# Reading a nanobody interface on a Nocardia recombinase family protein

The target is a recombinase family protein from Nocardia, and the sequence used here may be just one domain of it. The binding site combines a helical stretch, the loop leading into it and a second loop from earlier in the chain.

Target sequence: MSYAFTCIPLAYGYVRTDLVAPQRLAETVARLTAAAADHGHELATVFYEDSPQSAALPEAFAELTIECRRSGAHTVFTLPGHLGGMAIPRICLLDFLAARGNAHVWELSS

The binder is a nanobody (VHH) of 118 residues, starting from this sequence: EVQLVESGGGVVQPGGSLRLSCAASGFTSDDFMDYWYRQAAGIERELIATIYSDGSTRYVDSVKGRFTISRDNSENTMYLQMNSLRAEDTGLYYCARLDFGDIIRFYWGQGTLVTVSS

In silico complex, binder last:
Amino acid sequence: MSYAFTCIPLAYGYVRTDLVAPQRLAETVARLTAAAADHGHELATVFYEDSPQSAALPEAFAELTIECRRSGAHTVFTLPGHLGGMAIPRICLLDFLAARGNAHVWELSS
Amino acid sequence: EVQLVESGGGVVQPGGSLRLSCAASGFTSDDFMDYWYRQAAGIERELIATIYSDGSTRYVDSVKGRFTISRDNSENTMYLQMNSLRAEDTGLYYCARLDFGDIIRFYWGQGTLVTVSS
Repeated sequence: MSYAFTCIPLAYGYVRTDLVAPQRLAETVARLTAAAADHGHELATVFYEDSPQSAALPEAFAELTIECRRSGAHTVFTLPGHLGGMAIPRICLLDFLAARGNAHVWELSS
Repeated sequence: EVQLVESGGGVVQPGGSLRLSCAASGFTSDDFMDYWYRQAAGIERELIATIYSDGSTRYVDSVKGRFTISRDNSENTMYLQMNSLRAEDTGLYYCARLDFGDIIRFYWGQGTLVTVSS
């Protein structure tokens, strides 16, 4: 089947690797892909983050924000808890993503 | 050295008012978002008010209509005006900043204690 000339909006995923057992990672990405599809998006890339301990912006989150701004993707799919427990509070990360990436987060249900 | 220093905490009766200050020093960026958090004993810090870089504000429901966050950029100071104080407002109040400098960083103040009691 050839693709019609329709552009499916891209989205990204964000996963904390310290919160997902390695053997569950493929399943986790499949869940994010399915959630993106359910919301009319193609999940283009998943950004992987370890548990950063510094007050600086986490590296993968920074890259994700840059890609959202560059590509025009407005939605980031992630799992409950994956934006929490870092030195920068979740709300502040969401504020940054909105301001610099023009994007928002969709957290999957567990 | 970059720092946030709260002041203005104290003991006040229920129904009373208190104004907290947060003095910012050492920051070189003029693009940031400021926050007030509070922490009751044995509980994690909770966000209560935000003032964005454009001056717009947001509050949690428990403080709406009673608390007002504001900023005086000429004095590098943020404020929290607290009115109609209740016993459940007792706690340690922290200011915080997400600074959009060359390195995006989050900063906490040291906290100032507010006690609401008869």

On the target, the helical part supplies I91, C92, L93, D95, F96, A99 and R100, while the loops supply A55, A56, L57, A87, I88 and P89. Numbering runs sequentially along each chain and follows no antibody scheme.

All structures and binding outcomes here are computed, with no experiment behind them. Each trial makes a replacement in the template, meaning the best design so far, and is judged against it.

## Trial 1: M33→N

Binder M33, in CDR1, rests against target D95. Do you think M33→N pushes the predicted affinity up or down?

Down, and by a long way, so the template keeps M33. The variant cannot be placed on the target with confidence, which leaves no new contacts to inspect. Asparagine is shorter and more polar than methionine, and probably cannot fill the same space against the helix.

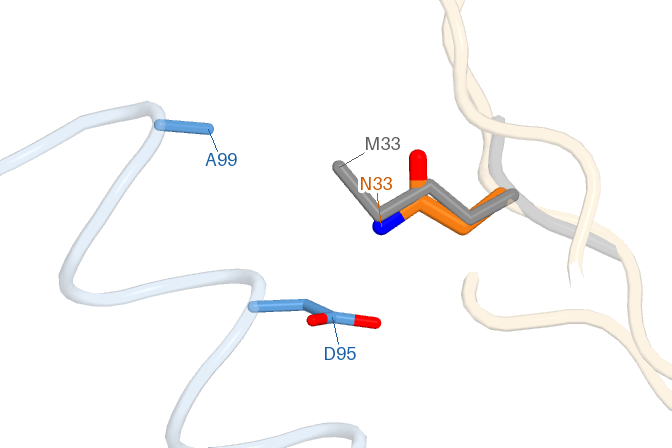
M33→N beside target D95 and A99, with the old side chain in gray, the new one in orange and target residues in blue. Dashes in these pictures mark polar contacts in a single prediction; the text goes by what most predictions agree on, which may be fewer bonds.

## Trial 2: Y52→E

The ring of binder Y52, in CDR2, also lies against target D95. Would Y52→E be predicted to mature affinity?

No, it erodes the predicted affinity and is set aside. E52 forms a salt bridge with target R100, but the packing against D95 goes, and binder R105 loses touch with target A56. The new charge pair apparently does not repay the loss of the ring, and a carboxylate near the acidic D95 may add a cost of its own.

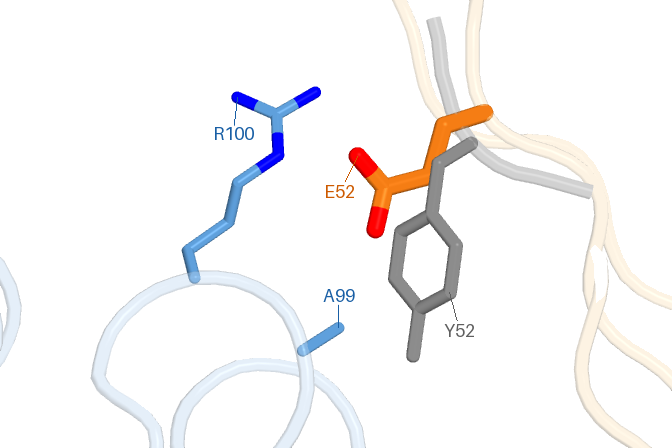
Y52→E with target A99 and R100, the old binder laid onto the new pose.

## Trial 3: F100→S

Binder F100, in CDR3, sits against target F96, A99 and R100. If the F100→S variant were made, would it be expected to lose grip on the target?

Yes, its modelled grip loosens sharply, and F100 stays. No reliable binding arrangement emerges. A small, polar serine presumably leaves bare the nonpolar patch that a phenyl ring can cover.

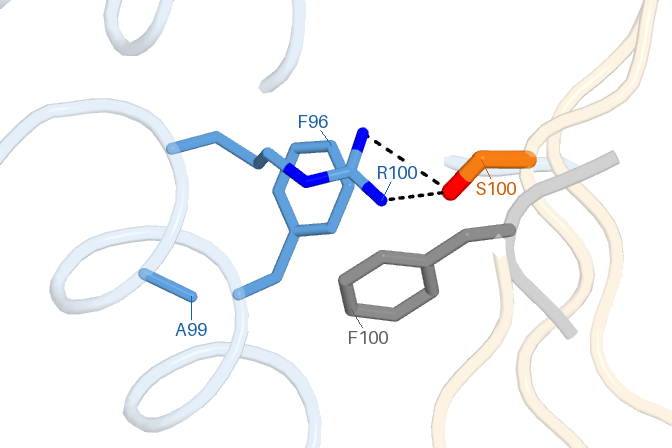
F100→S with target F96, A99 and R100.

## Trial 4: F100→Q

F100→Q puts a longer polar side chain in place of the same binder ring, facing target F96, A99 and R100. Which way would you expect the computed affinity to move?

Steeply down, leaving the template unchanged. Again the binder finds no trustworthy placement. Glutamine has more reach than serine, so length alone seems insufficient, and the ring's flat, hydrophobic face is the likelier requirement.

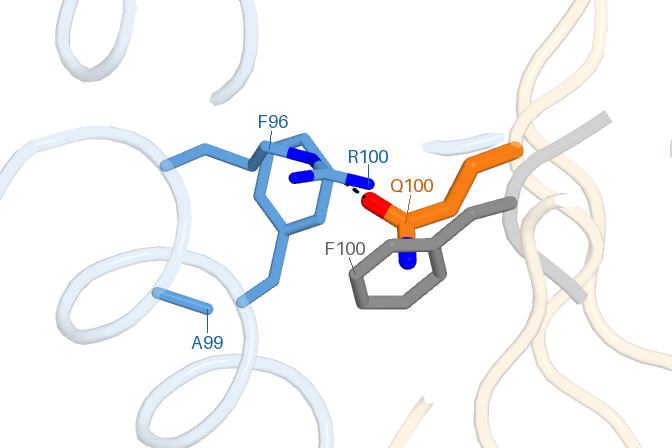
F100→Q with target F96, A99 and R100.

## Trial 5: Y52→F

Y52→F removes only the hydroxyl from the CDR2 ring that leans on target D95. Would this count as affinity maturation in the model?

Yes, predicted affinity rises greatly, and F52 enters the template. The ring still meets D95, while binder L98 loses its contact with target C92. These contacts do not explain so large a gain. One possibility is that the hydroxyl is costly to bury without a good hydrogen-bond partner.

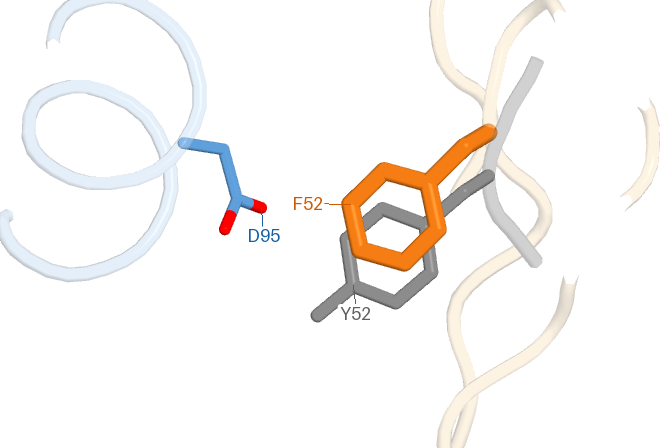
Y52→F next to target D95.

## Trial 6: R105→Y

Binder R105, in CDR3, lies across target loop residues A55 and A56. Would an R105→Y variant be predicted to lose grip?

No, its predicted grip tightens, and Y105 is carried forward with F52. Tyrosine touches the same alanines. Their methyl groups offer nothing to a positive charge, so a neutral ring plausibly covers them better than a flexible arginine does.

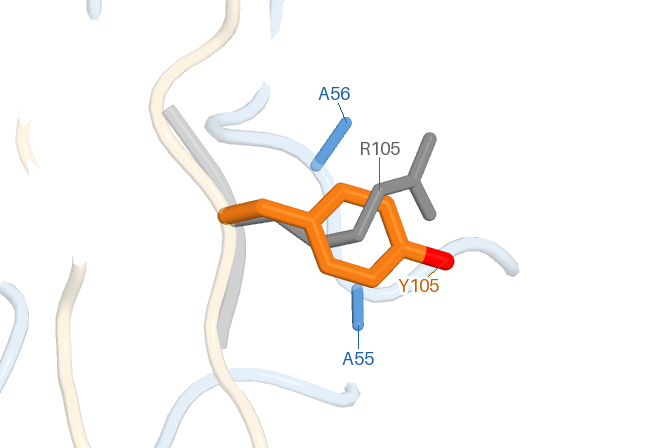
R105→Y with target A55 and A56.

## Trial 7: F106→W

Binder F106, in CDR3, nestles against target I88, P89 and C92, and its backbone hydrogen-bonds to that of target A55. In your view, does F106→W raise or lower the modelled affinity?

It lowers it, so F106 remains. Tryptophan keeps the hydrogen bond and the same packing partners, but binder framework residue W108 no longer reaches target P89. The larger ring may disturb the fit of its neighbours around that proline.

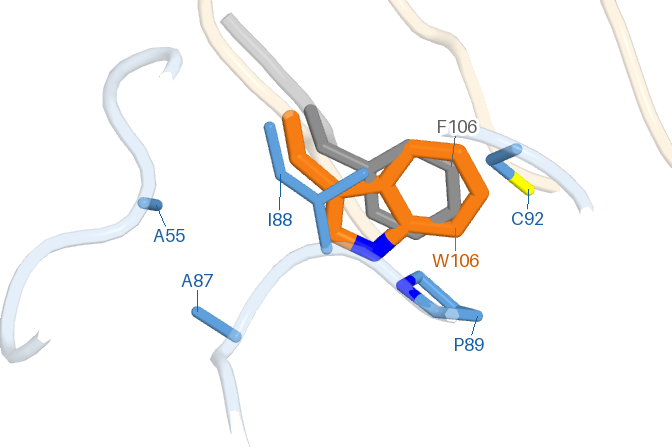
F106→W among target A55, A87, I88, P89 and C92.

## Trial 8: F100→K

In the current template, binder F100 contacts target F96 and R100. Would F100→K be an affinity-maturing replacement, as far as the prediction goes?

No, it severely erodes computed affinity and is dropped. The binder's position on the target becomes uncertain. As with serine and glutamine, losing the ring is the likely cause, and lysine's positive charge may also be repelled by target R100.

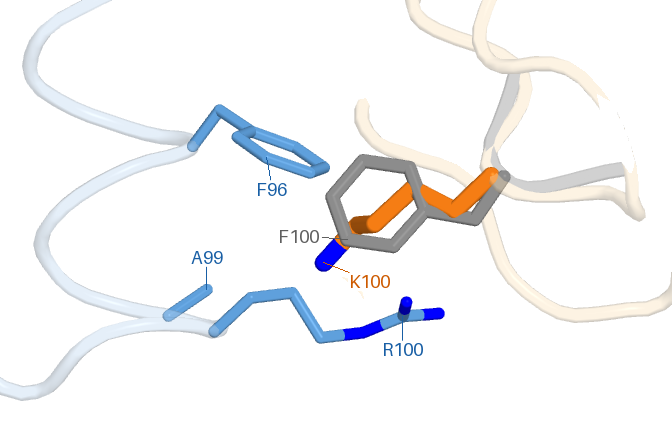
F100→K with target F96, A99 and R100, the variant laid onto the earlier design's pose.

## Trial 9: F106→I

F106→I puts a smaller, branched side chain where the binder's ring meets target I88, P89 and C92. Would the modelled hold on the target slacken?

Yes, it is predicted to slacken, and the template keeps F106. I106 retains the backbone hydrogen bond to target A55 and touches A55, I88 and C92, but misses P89. Binder L98 also shifts from target F96 to C92. Both replacements of F106 cost a contact with P89, which suggests that phenylalanine is well sized for this spot.

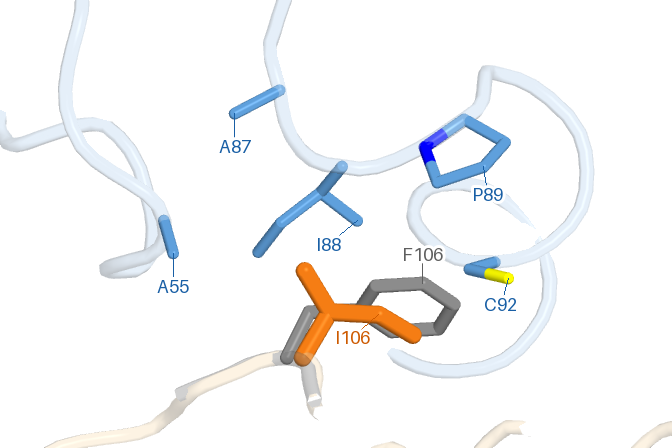
F106→I among target A55, A87, I88, P89 and C92.

## Trial 10: Y35→K

Binder Y35, in CDR1, presses on target C92 and hydrogen-bonds to target D95. Would you guess that Y35→K sends predicted affinity up or down?

Far down, so Y35 is retained. Lysine could in principle pair with D95, but the model yields no dependable complex. Tyrosine probably does two jobs that a flexible amine cannot combine, covering C92 while holding a hydrogen-bond donor in place.

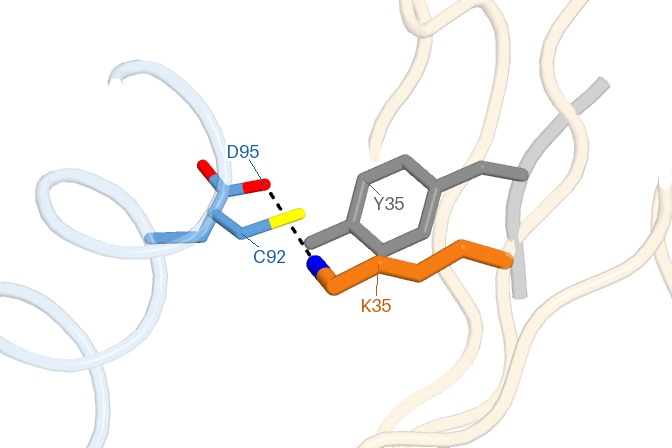
Y35→K with target C92 and D95.

## Trial 11: T50→L

Binder T50, in CDR2, only grazes target D95. Should T50→L be expected to mature affinity?

No, modelled affinity falls heavily, and T50 stays. With no convincing bound arrangement, contacts cannot supply the reason. Leucine may be too bulky or too nonpolar for a spot so close to the charged D95 and its binder partners.

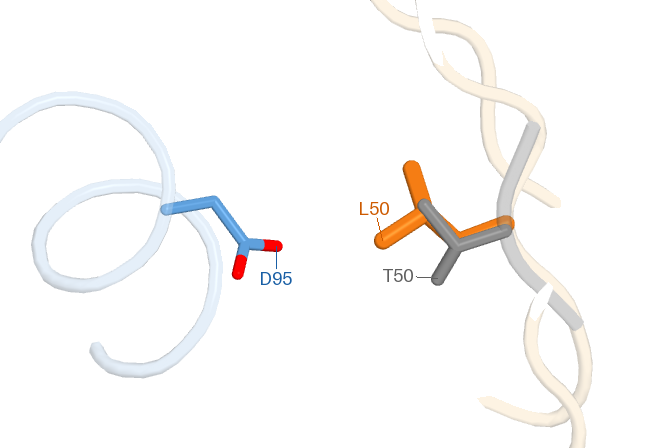
T50→L near target D95.

## Trial 12: R58→N

Binder R58, in CDR2, forms a salt bridge with target D95. If the nanobody carried R58→N, would its predicted grip weaken?

Yes, the predicted grip weakens greatly, and the replacement is not kept. N58 makes no consistent contact with the target. Asparagine lacks both the reach and the charge of arginine, so the missing salt bridge is the natural explanation.

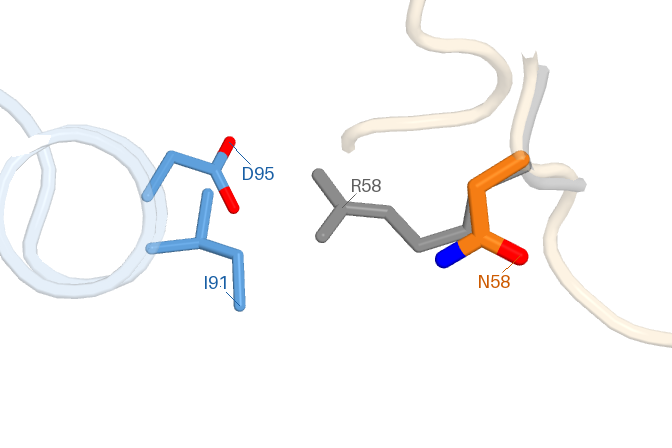
R58→N with target I91 and D95.

## Trial 13: L98→F

Binder L98, in CDR3, touches target F96 in the current template. What is your call on L98→F: higher or lower computed affinity?

Higher, and F98 joins F52 and Y105 in the template. The ring keeps the contact with target F96 and also reaches I88 and C92. Leucine tends to touch either C92 or F96, whereas phenylalanine spans both, so it probably fills this hydrophobic space more completely.

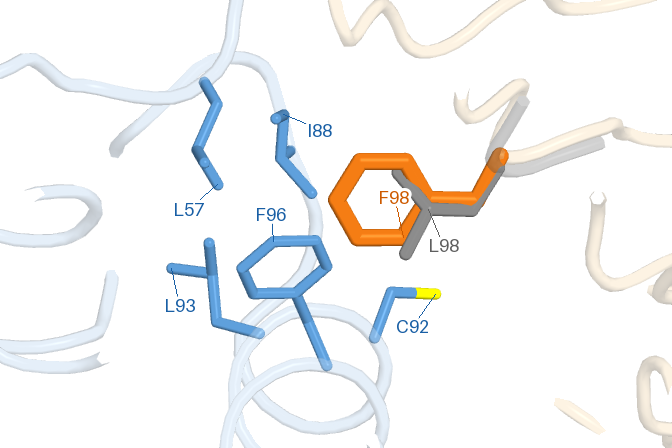
L98→F among target L57, I88, C92, L93 and F96.

## Trial 14: T50→Y

T50→Y places a large ring with a hydroxyl where the binder's threonine just brushes target D95. Does the model treat this as affinity maturation?

No, predicted affinity erodes badly, and the template keeps T50. Y50 still scarcely meets D95, and binder Y35 loses its hydrogen bond to that residue. Taken with the leucine result, this suggests that extra bulk here upsets the arrangement around the aspartate.

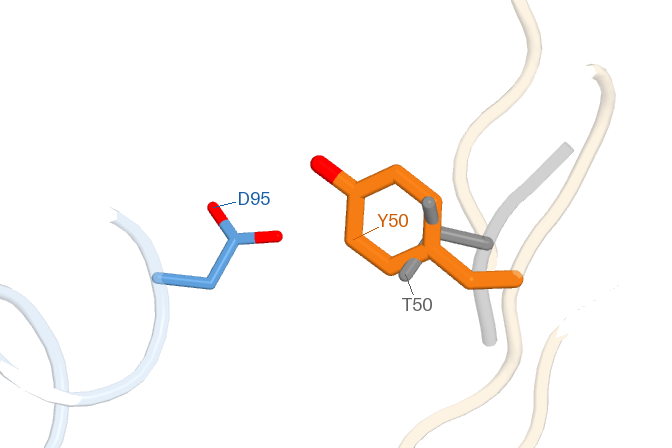
T50→Y near target D95.

## Trial 15: R58→M

Binder R58 now lies against target I91 as well as forming its salt bridge with target D95. Would an R58→M variant be expected to hold the target less firmly?

Yes, its computed hold loosens, so R58 stays. Methionine is long and nonpolar, yet it keeps no stable contact with the target, even at I91. As with asparagine, the likely problem is losing the charge that anchors this side chain to D95.

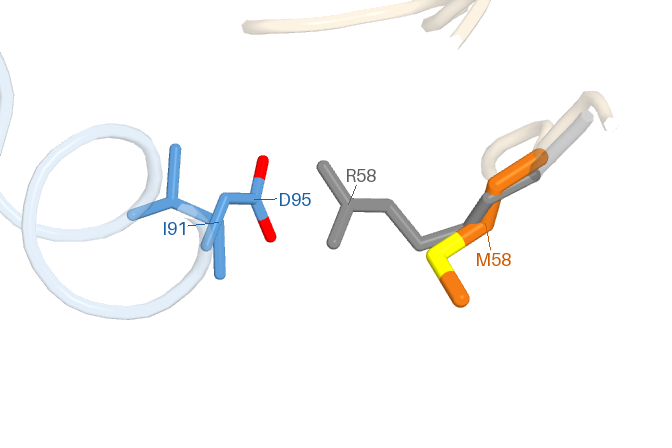
R58→M with target I91 and D95.

## Trial 16: F52→S

F52→S shrinks the binder side chain that rests on target D95. Where do you think the predicted affinity goes, up or down?

Down, and the template keeps F52. Serine makes no lasting contact with the target. Alongside tyrosine and glutamate, it points to a position that benefits from a ring and does best without a polar tip.

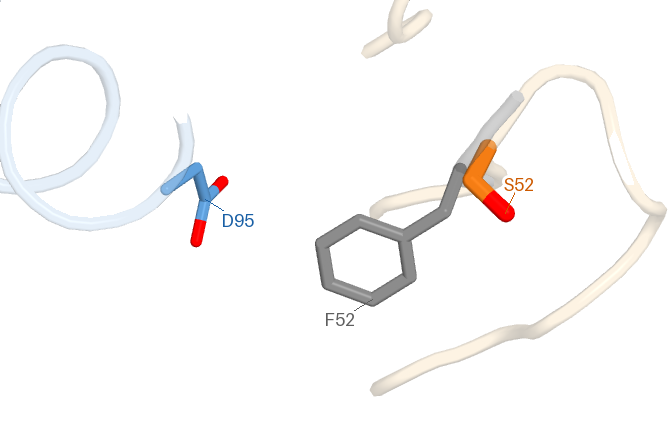
F52→S next to target D95.

## The design with Y52→F/L98→F/R105→Y

The best design overall carries Y52→F/L98→F/R105→Y. It is predicted to bind far better than the starting nanobody, and its interface is modelled with confidence.

Final sequence: EVQLVESGGGVVQPGGSLRLSCAASGFTSDDFMDYWYRQAAGIERELIATIFSDGSTRYVDSVKGRFTISRDNSENTMYLQMNSLRAEDTGLYYCARFDFGDIIYFYWGQGTLVTVSS

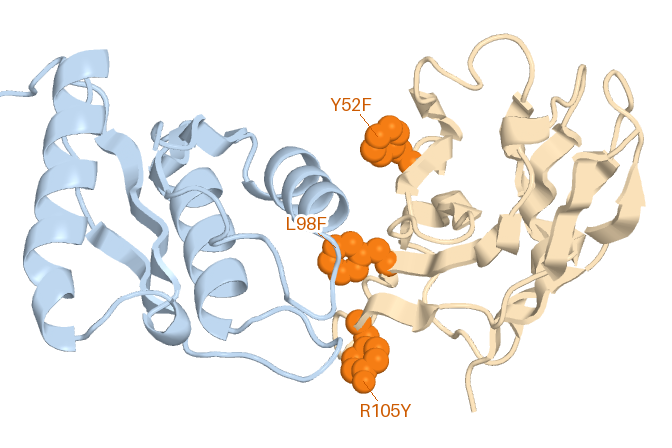
The whole final complex, with the target in pale blue, the binder in pale orange and the side chains of Y52→F/L98→F/R105→Y as orange spheres.

## What this target wants from a binder

The predictions favor aromatic CDR3 side chains over the nonpolar parts of the site. Binder F100 covers target F96 and R100, binder F98 spans target I88, C92 and F96, and binder F106 fits against target I88, P89 and C92. Binder Y105 suits target A55 and A56 better than arginine does.

Around target D95, they favor a positive charge from binder R58, a hydrogen bond from Y35, nonpolar packing from M33 and F52, and a small residue such as threonine at binder position 50.

Other modelled contacts are present in both the starting and final designs, though no replacement tests them. Binder D31 pairs with target R100, and binder I104 meets target L57 and F96, with a backbone hydrogen bond to L57. In the binder's framework, Y37 and W108 touch target P89, and L47 touches target I91.

The predictions argue against polar or charged replacements at binder positions 33, 52 and 100, lysine at 35, a neutral residue at 58, added bulk at 50, and either tryptophan or isoleucine at 106.